The starting design is a nanobody modelled against a mostly helical surface of a globin family profile domain-containing protein from a viral metagenome. The target sequence may be just one domain of that protein.

Target: MSETDILIEFKTSLINFFDELIDQFPNEGDLIVIRIFLKDQIPIKDIMDIFLLKINKDDQHLKKMVKERNESFFLDHNIFDSLGRDRINHFKKIWRSGNLDQEDKLVIWKWVDLFIHISDKYVKAKNP

Starting nanobody: EVQLVESGGGLVQAGGSLRLSCVASGITIRFSEMAWYRQPPGNERDWVATIGTRFYYYADSVKGRFTVSRDNAKNTLYLQMNSLEPEDTATYYCWDGMDLIWGQGTLVTVSS

A model of the two together, with the target as the first chain:
């Protein structure tokens, strides 16, 4: 698979994730703004590069915490911090509000697992 | 336990059509990101198509010929393949992105 195909896969998966969130939280306007931003406003390579910086920071500490499903660490150091402080504070509010049950949270964790998986494929394709 | 079982592969002449099925158990596919991949003989797995809740994405090599879909009532993912070419010969795999799980694959052979 080419790097371009993997980046398309990454973009597709991110857009699908935010569409799932929008379906569940249709009144959260920030989700719609993020989805538009991802589709139309930022090169997907820049998003991947930022994502890789975050998951590789501190000897891949974030990646280890995601594997362990560590909510406290994830909410304070998550991969979406670069989307702006106001948007991250809204995510934390949604996560803590009781509007997400544990099955919903597991689904979000599985999406994060997928993003890490795609990023690993991207790194492997760059460094065969 | 999540399991994906592909079927519908076989031998077909160039220009023909096949419909592949992927029956899922242990998940509800309505809420999962699903995809089709294929592995030509002696090659790596290549991405074919992805289906989310609202969007469908296709590799350039299959655009206009292949259609991915799902039937939520049957918990089944489909790949409709039309205008098949010998280059489409591969083992086709169903992929569940939420569980990072592959199916066993179904072989498609397209003869000239």

Every structure and binding outcome here comes from computation, and none has been measured. Residues are numbered sequentially along each chain, without an antibody numbering scheme.

The binder's CDR1 places E33 against target S13, N16, W111 and L114. In CDR2, T50 and Y57 rest on target T12, T53 on E20, and F55 on I15, D19 and R35, while R54 forms a salt bridge with D23. In CDR3, W95, M98 and L100 cover target K110, W111, L114 and H117, and D99 pairs with K110. The framework contributes too: Y37 hydrogen-bonds to target E9 and K121, and W47 lies against M1 and I8.

Each mutant is built from the best design so far, called the template, and compared with it.

## Mutant 1: Y56T

Is Y56T predicted to be worse at binding the target than the starting design?

Prediction: No, it is better. Neither tyrosine nor threonine at this CDR2 position keeps a steady contact with the target. Nearby, binder T53 gains packing against target D19 and a hydrogen bond to E20, so the benefit may come indirectly, from how the loop settles. Y56T joins the template.

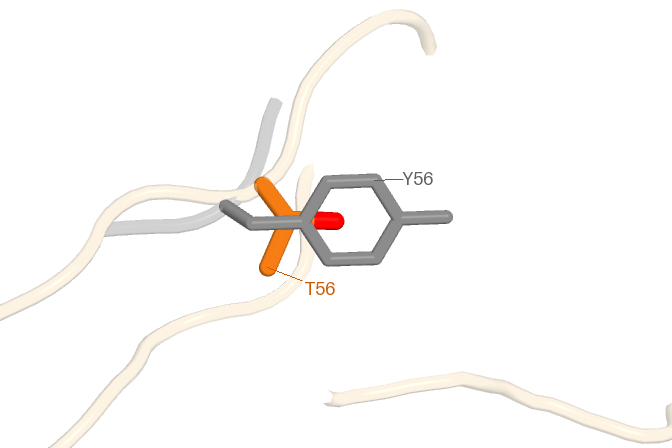
Y56T, with the old side chain in gray and the new in orange; target residues are blue in these close-ups, but none is near enough to appear here. Each close-up shows one of several predicted models, with close polar atoms joined by dashes; only those that persist from model to model count as bonds in the text.

## Mutant 2: E33P+R54G

Compared with the template, does E33P+R54G improve predicted binding?

Prediction: No, binding declines sharply, and no reliable pose emerges. In the template, binder E33 hydrogen-bonds to target S13 and N16, and R54 pairs with D23. Proline and glycine can supply neither interaction, and both alter backbone flexibility. Either mutation could be responsible.

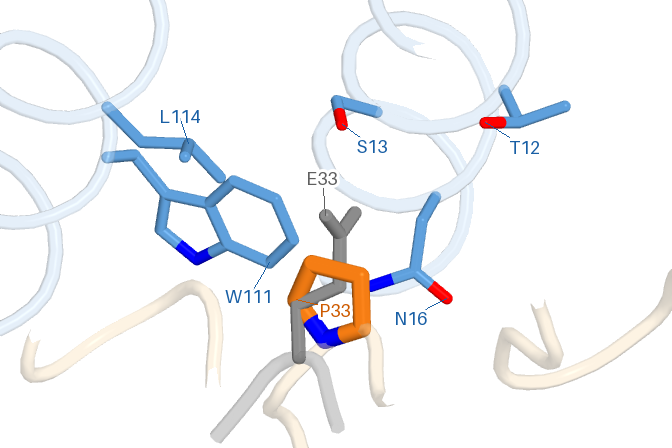
E33P, with target T12, S13, N16, W111 and L114.

## Mutant 3: T53R

Would you expect T53R to destabilise the complex?

Prediction: No, stability likely stays about the same. In CDR2, threonine lies against target D19 and E20 and hydrogen-bonds to E20. Arginine forms salt bridges with E20 and D23, but both it and binder R54 end up without packing on D19. Positive charge suits this acidic patch, yet the gains and losses seem to cancel. The template keeps T53.

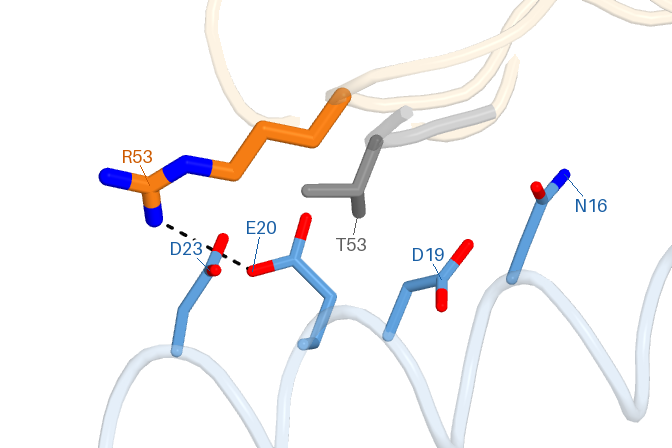
T53R, with target N16, D19, E20 and D23.

## Mutant 4: R54T+G97Y

Would R54T+G97Y be expected to bind more weakly than the template, or more strongly?

Prediction: Much more weakly, most likely, with no dependable pose. Threonine cannot reproduce the salt bridge from binder R54 to target D23. Tyrosine adds a large ring in CDR3, where G97 only grazes target K110 and L114. Lost charge and crowding are both plausible causes, and this pair cannot separate them.

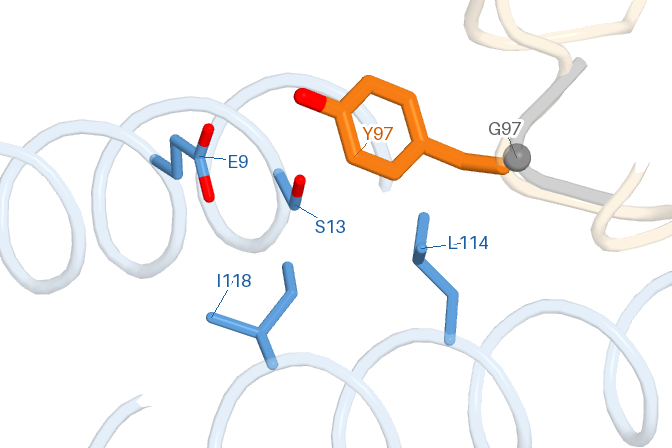
G97Y laid onto the template's pose, with target E9, S13, L114 and I118.

## Mutant 5: W95L

Is W95L likely to make the binder stickier toward the target?

Prediction: No, likely far less sticky. Binder W95, at the base of CDR3, rests against target H117, and with leucine the complex has no credible pose. Leucine is hydrophobic too, so that property alone is apparently insufficient. The broad indole ring may be needed to cover the histidine or support the loop.

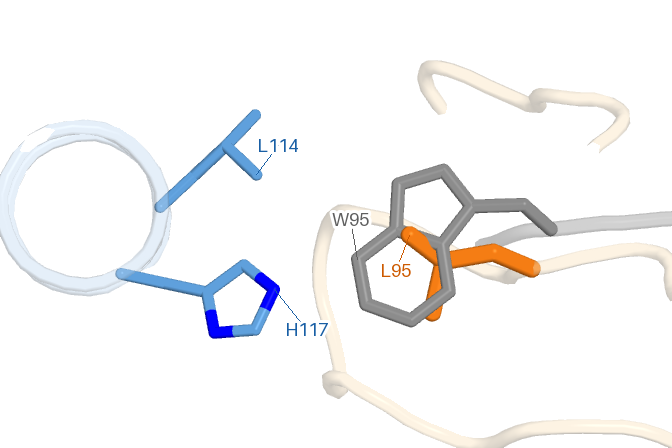
W95L, with target L114 and H117.

## Mutant 6: F31Y

Is F31Y predicted to be worse at binding than the template?

Prediction: No, it is about equivalent. Both rings at this CDR1 position merely brush target E20. The added hydroxyl finds no steady partner, which fits a position on the edge of the interface. F31 stays.

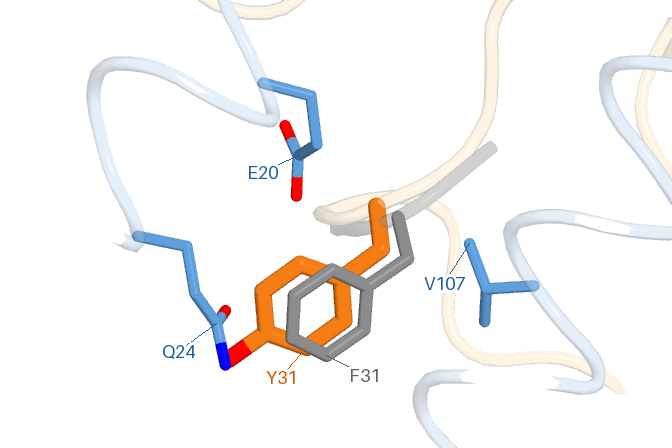
F31Y, with target E20, Q24 and V107.

## Mutant 7: Y58L

Does Y58L improve predicted binding over the template?

Prediction: Yes, binding improves. Neither residue at this CDR2 position holds a steady contact with the target, and binder W47 even loses its packing on target I8. The contacts do not explain the gain. The template now carries Y56T+Y58L.

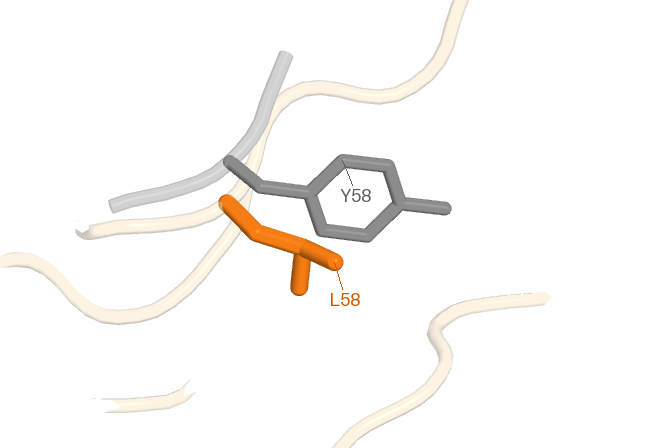
Y58L, with no target residue near enough to be drawn.

## Mutant 8: G52N

Would you expect G52N to destabilise the complex?

Prediction: Yes, it is likely destabilised, and by a lot. Glycine in CDR2 scarcely reaches target N16, whereas asparagine presses against it. Binder Y37 swaps its hydrogen bond from target E9 to K121, T53 trades a bond to the N16 backbone for another to that residue, and E44 loses its bond to the M1 backbone. Binder R54 gains a salt bridge with D19, but new contacts need not mean a better fit. A side chain at 52 may disturb how the loop sits on the helix.

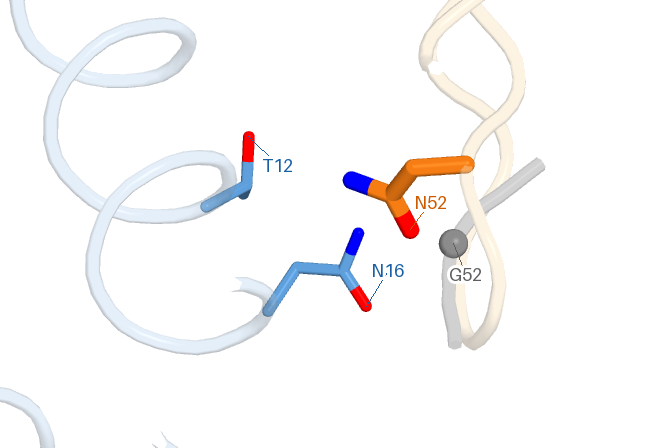
G52N, with target T12 and N16.

## Mutant 9: T50I+D99L

Should T50I+D99L bind more weakly than the template, or more strongly?

Prediction: Far more weakly, most likely, and no trustworthy pose is found. Binder T50 sits lightly against target T12 and N16, where isoleucine brings extra bulk and no hydroxyl. In CDR3, leucine removes the charge that pairs D99 with target K110. Both put hydrophobic groups beside polar partners, and their effects cannot be told apart.

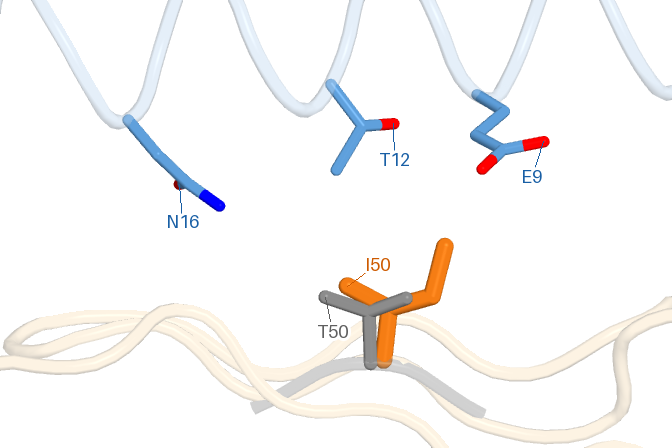
T50I laid onto the template's pose, with target E9, T12 and N16.

## Mutant 10: G97L+D99S

Is G97L+D99S likely to make the binder stickier?

Prediction: No, likely much less sticky, with no convincing pose. Leucine adds bulk where binder G97 skims target K110 and L114, and serine gives up the D99 salt bridge to K110. Once more, added size and lost charge arrive together, so neither can take the blame alone.

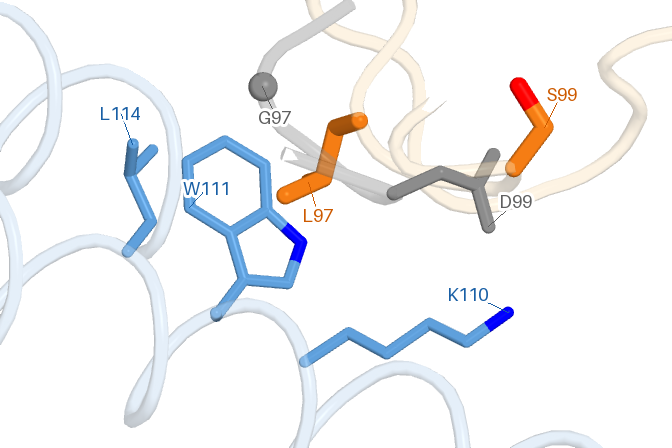
G97L+D99S, with target K110, W111 and L114.

## Mutant 11: G97I

Is G97I predicted to be worse at binding than the template?

Prediction: Yes, far worse. This time the glycine is replaced with binder R54 and D99 intact, and that is enough to leave no reliable pose. Its faint contact with target K110 and L114 apparently does not signal a pocket to fill. CDR3 may need the close approach or the backbone shape that glycine allows.

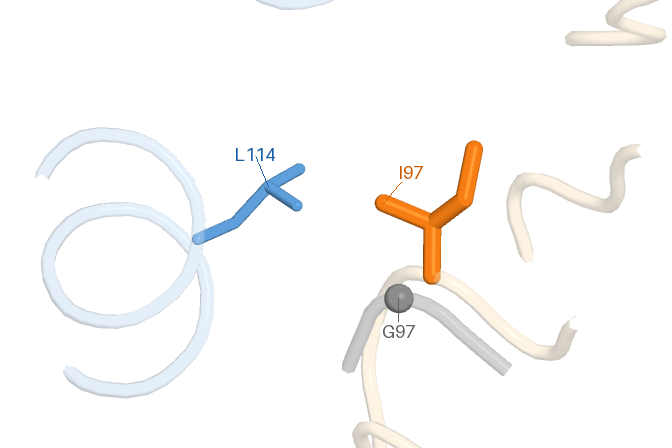
G97I, with target L114.

## Mutant 12: G52L+G97A

Compared with the template, does G52L+G97A improve predicted binding?

Prediction: No, binding declines steeply, and the pose is undetermined. The binder loses glycines beside target N16 and beside K110 and L114. The result fits the earlier trouble at both positions, though it cannot show whether alanine alone would be tolerated at 97.

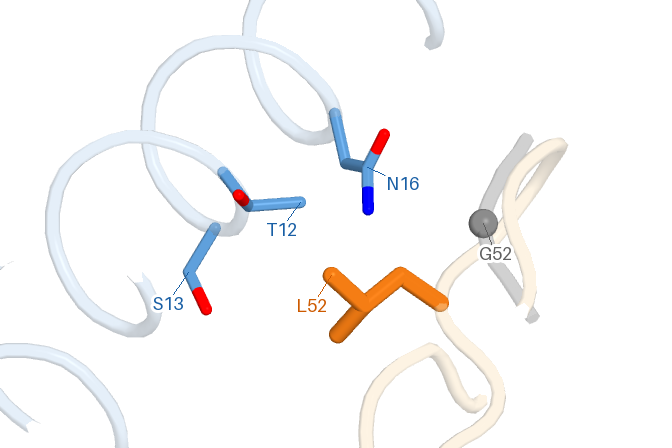
G52L, with target T12, S13 and N16.

## Mutant 13: E33N+D99N

Would you expect E33N+D99N to destabilise the complex?

Prediction: Yes, it is likely destabilised. Binder N33 keeps the hydrogen bond to target N16 and the packing on W111, and adds L114, but loses hold of S13. At 99, the salt bridge with target K110 becomes a hydrogen bond, usually a weaker attraction. Binder R54 gains a salt bridge with D19, which apparently does not compensate. The template is unchanged.

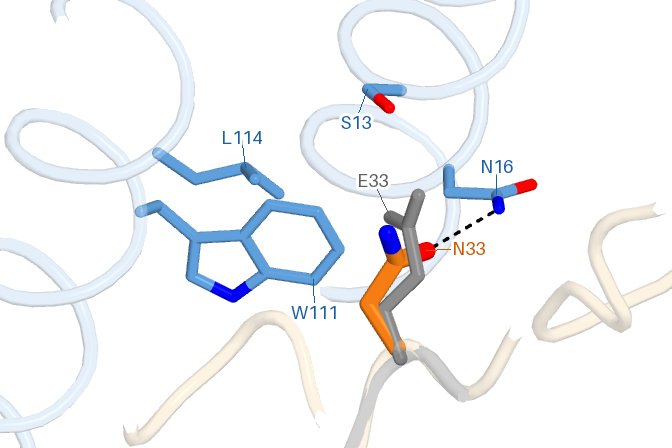
E33N, with target S13, N16, W111 and L114.

## Mutant 14: E33N+Y57G

Would E33N+Y57G be expected to bind more weakly than the template, or more strongly?

Prediction: Much more strongly, most likely. Binder N33 hydrogen-bonds to both S13 and N16 of the target and lies against W111 and L114. Glycine at 57 gives up most of tyrosine's contact with target T12. In the framework, W47 gains packing on target D5 and I8, and Y37 a hydrogen bond to K121. Binder E44 and T53 lose their bonds to the target backbone, and T53 leaves D19.

Removing the ring may let the framework settle closer, and a neutral amide may suit a partly hydrophobic site. Neither mutation is tested alone, so the credit belongs to the pair, and both enter the template.

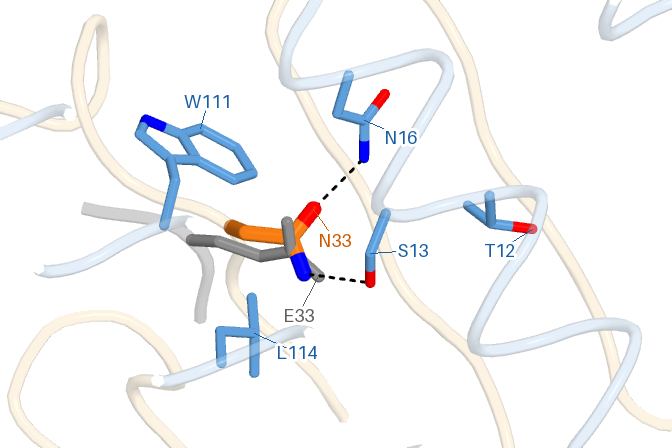
E33N in this mutant, with target T12, S13, N16, W111 and L114.

## Mutant 15: T50G

Is T50G likely to make the binder stickier?

Prediction: No, likely less sticky. Binder T50 now packs against target T12, which glycine hardly reaches. Binder W47 picks up T12 but lets go of D5, N33 loses L114, and T53 loses its hydrogen bond to E20. Threonine seems to fill a small space that keeps its neighbours in position, and it stays.

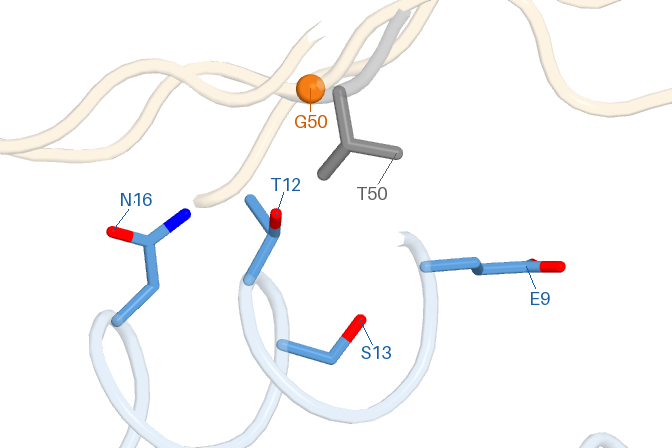
T50G, with target E9, T12, S13 and N16.

## Mutant 16: G57L

Is G57L predicted to be worse at binding than the template?

Prediction: Yes, far worse. Where glycine just brushes target T12, leucine lies against E9, and the pose shifts. Binder Y37 loses its hydrogen bonds to target E9 and K121, and W47 leaves I8. New packing of W47 on M1 and F55 on N16 does not make up the loss. Tyrosine was accommodated at 57 earlier, but the template's present fit seems to rely on leaving this space open.

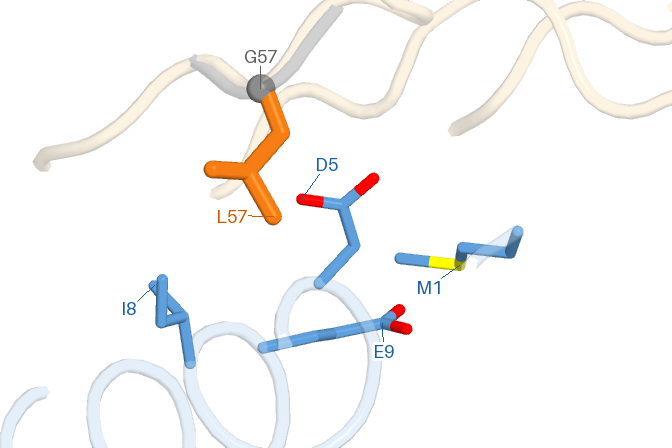
G57L, with the template laid onto the new pose, and target M1, D5, I8 and E9.

## What the target wants

The best design is mutant 14, which carries E33N+Y56T+Y57G+Y58L. Its modelled interface is confident, and it is predicted to bind far better than the starting design.

Final nanobody: EVQLVESGGGLVQAGGSLRLSCVASGITIRFSNMAWYRQPPGNERDWVATIGTRFTGLADSVKGRFTVSRDNAKNTLYLQMNSLEPEDTATYYCWDGMDLIWGQGTLVTVSS

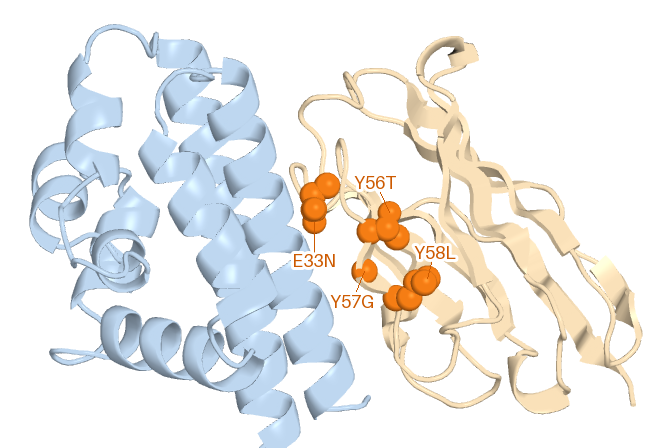
The final complex, with the target in pale blue, the binder in pale orange and the side chains that differ from the start as orange spheres.

At the centre, the predictions favor binder N33, together with G57, for a compact polar group that bonds to target S13 and N16 beside W111 and L114. They favor a broad aromatic at binder 95 over target H117 and L114, and a small side chain such as threonine at 50 against T12. Threonine at 56 and leucine at 58 outperform tyrosine without steady contacts of their own.

Charges are matched at the edges, with binder R54 facing target D19 and D23, and D99 facing K110. Every mutant lacking one of these fares worse in the predictions, though always alongside another mutation. An extra arginine at 53 brings no gain.

Binder Y37 bonds to target E9 and K121, W47 covers D5, I8 and E9, F55 covers T12, I15 and K39, and M98 meets W111. These belong to the modelled interface, but no mutant tests them.

Above all, the predictions favor keeping glycine at binder 52 and 97, and at 57 in the final arrangement. Avoid adding bulk there, or shrinking W95 or T50. On this target, a faint contact is not necessarily a gap to fill.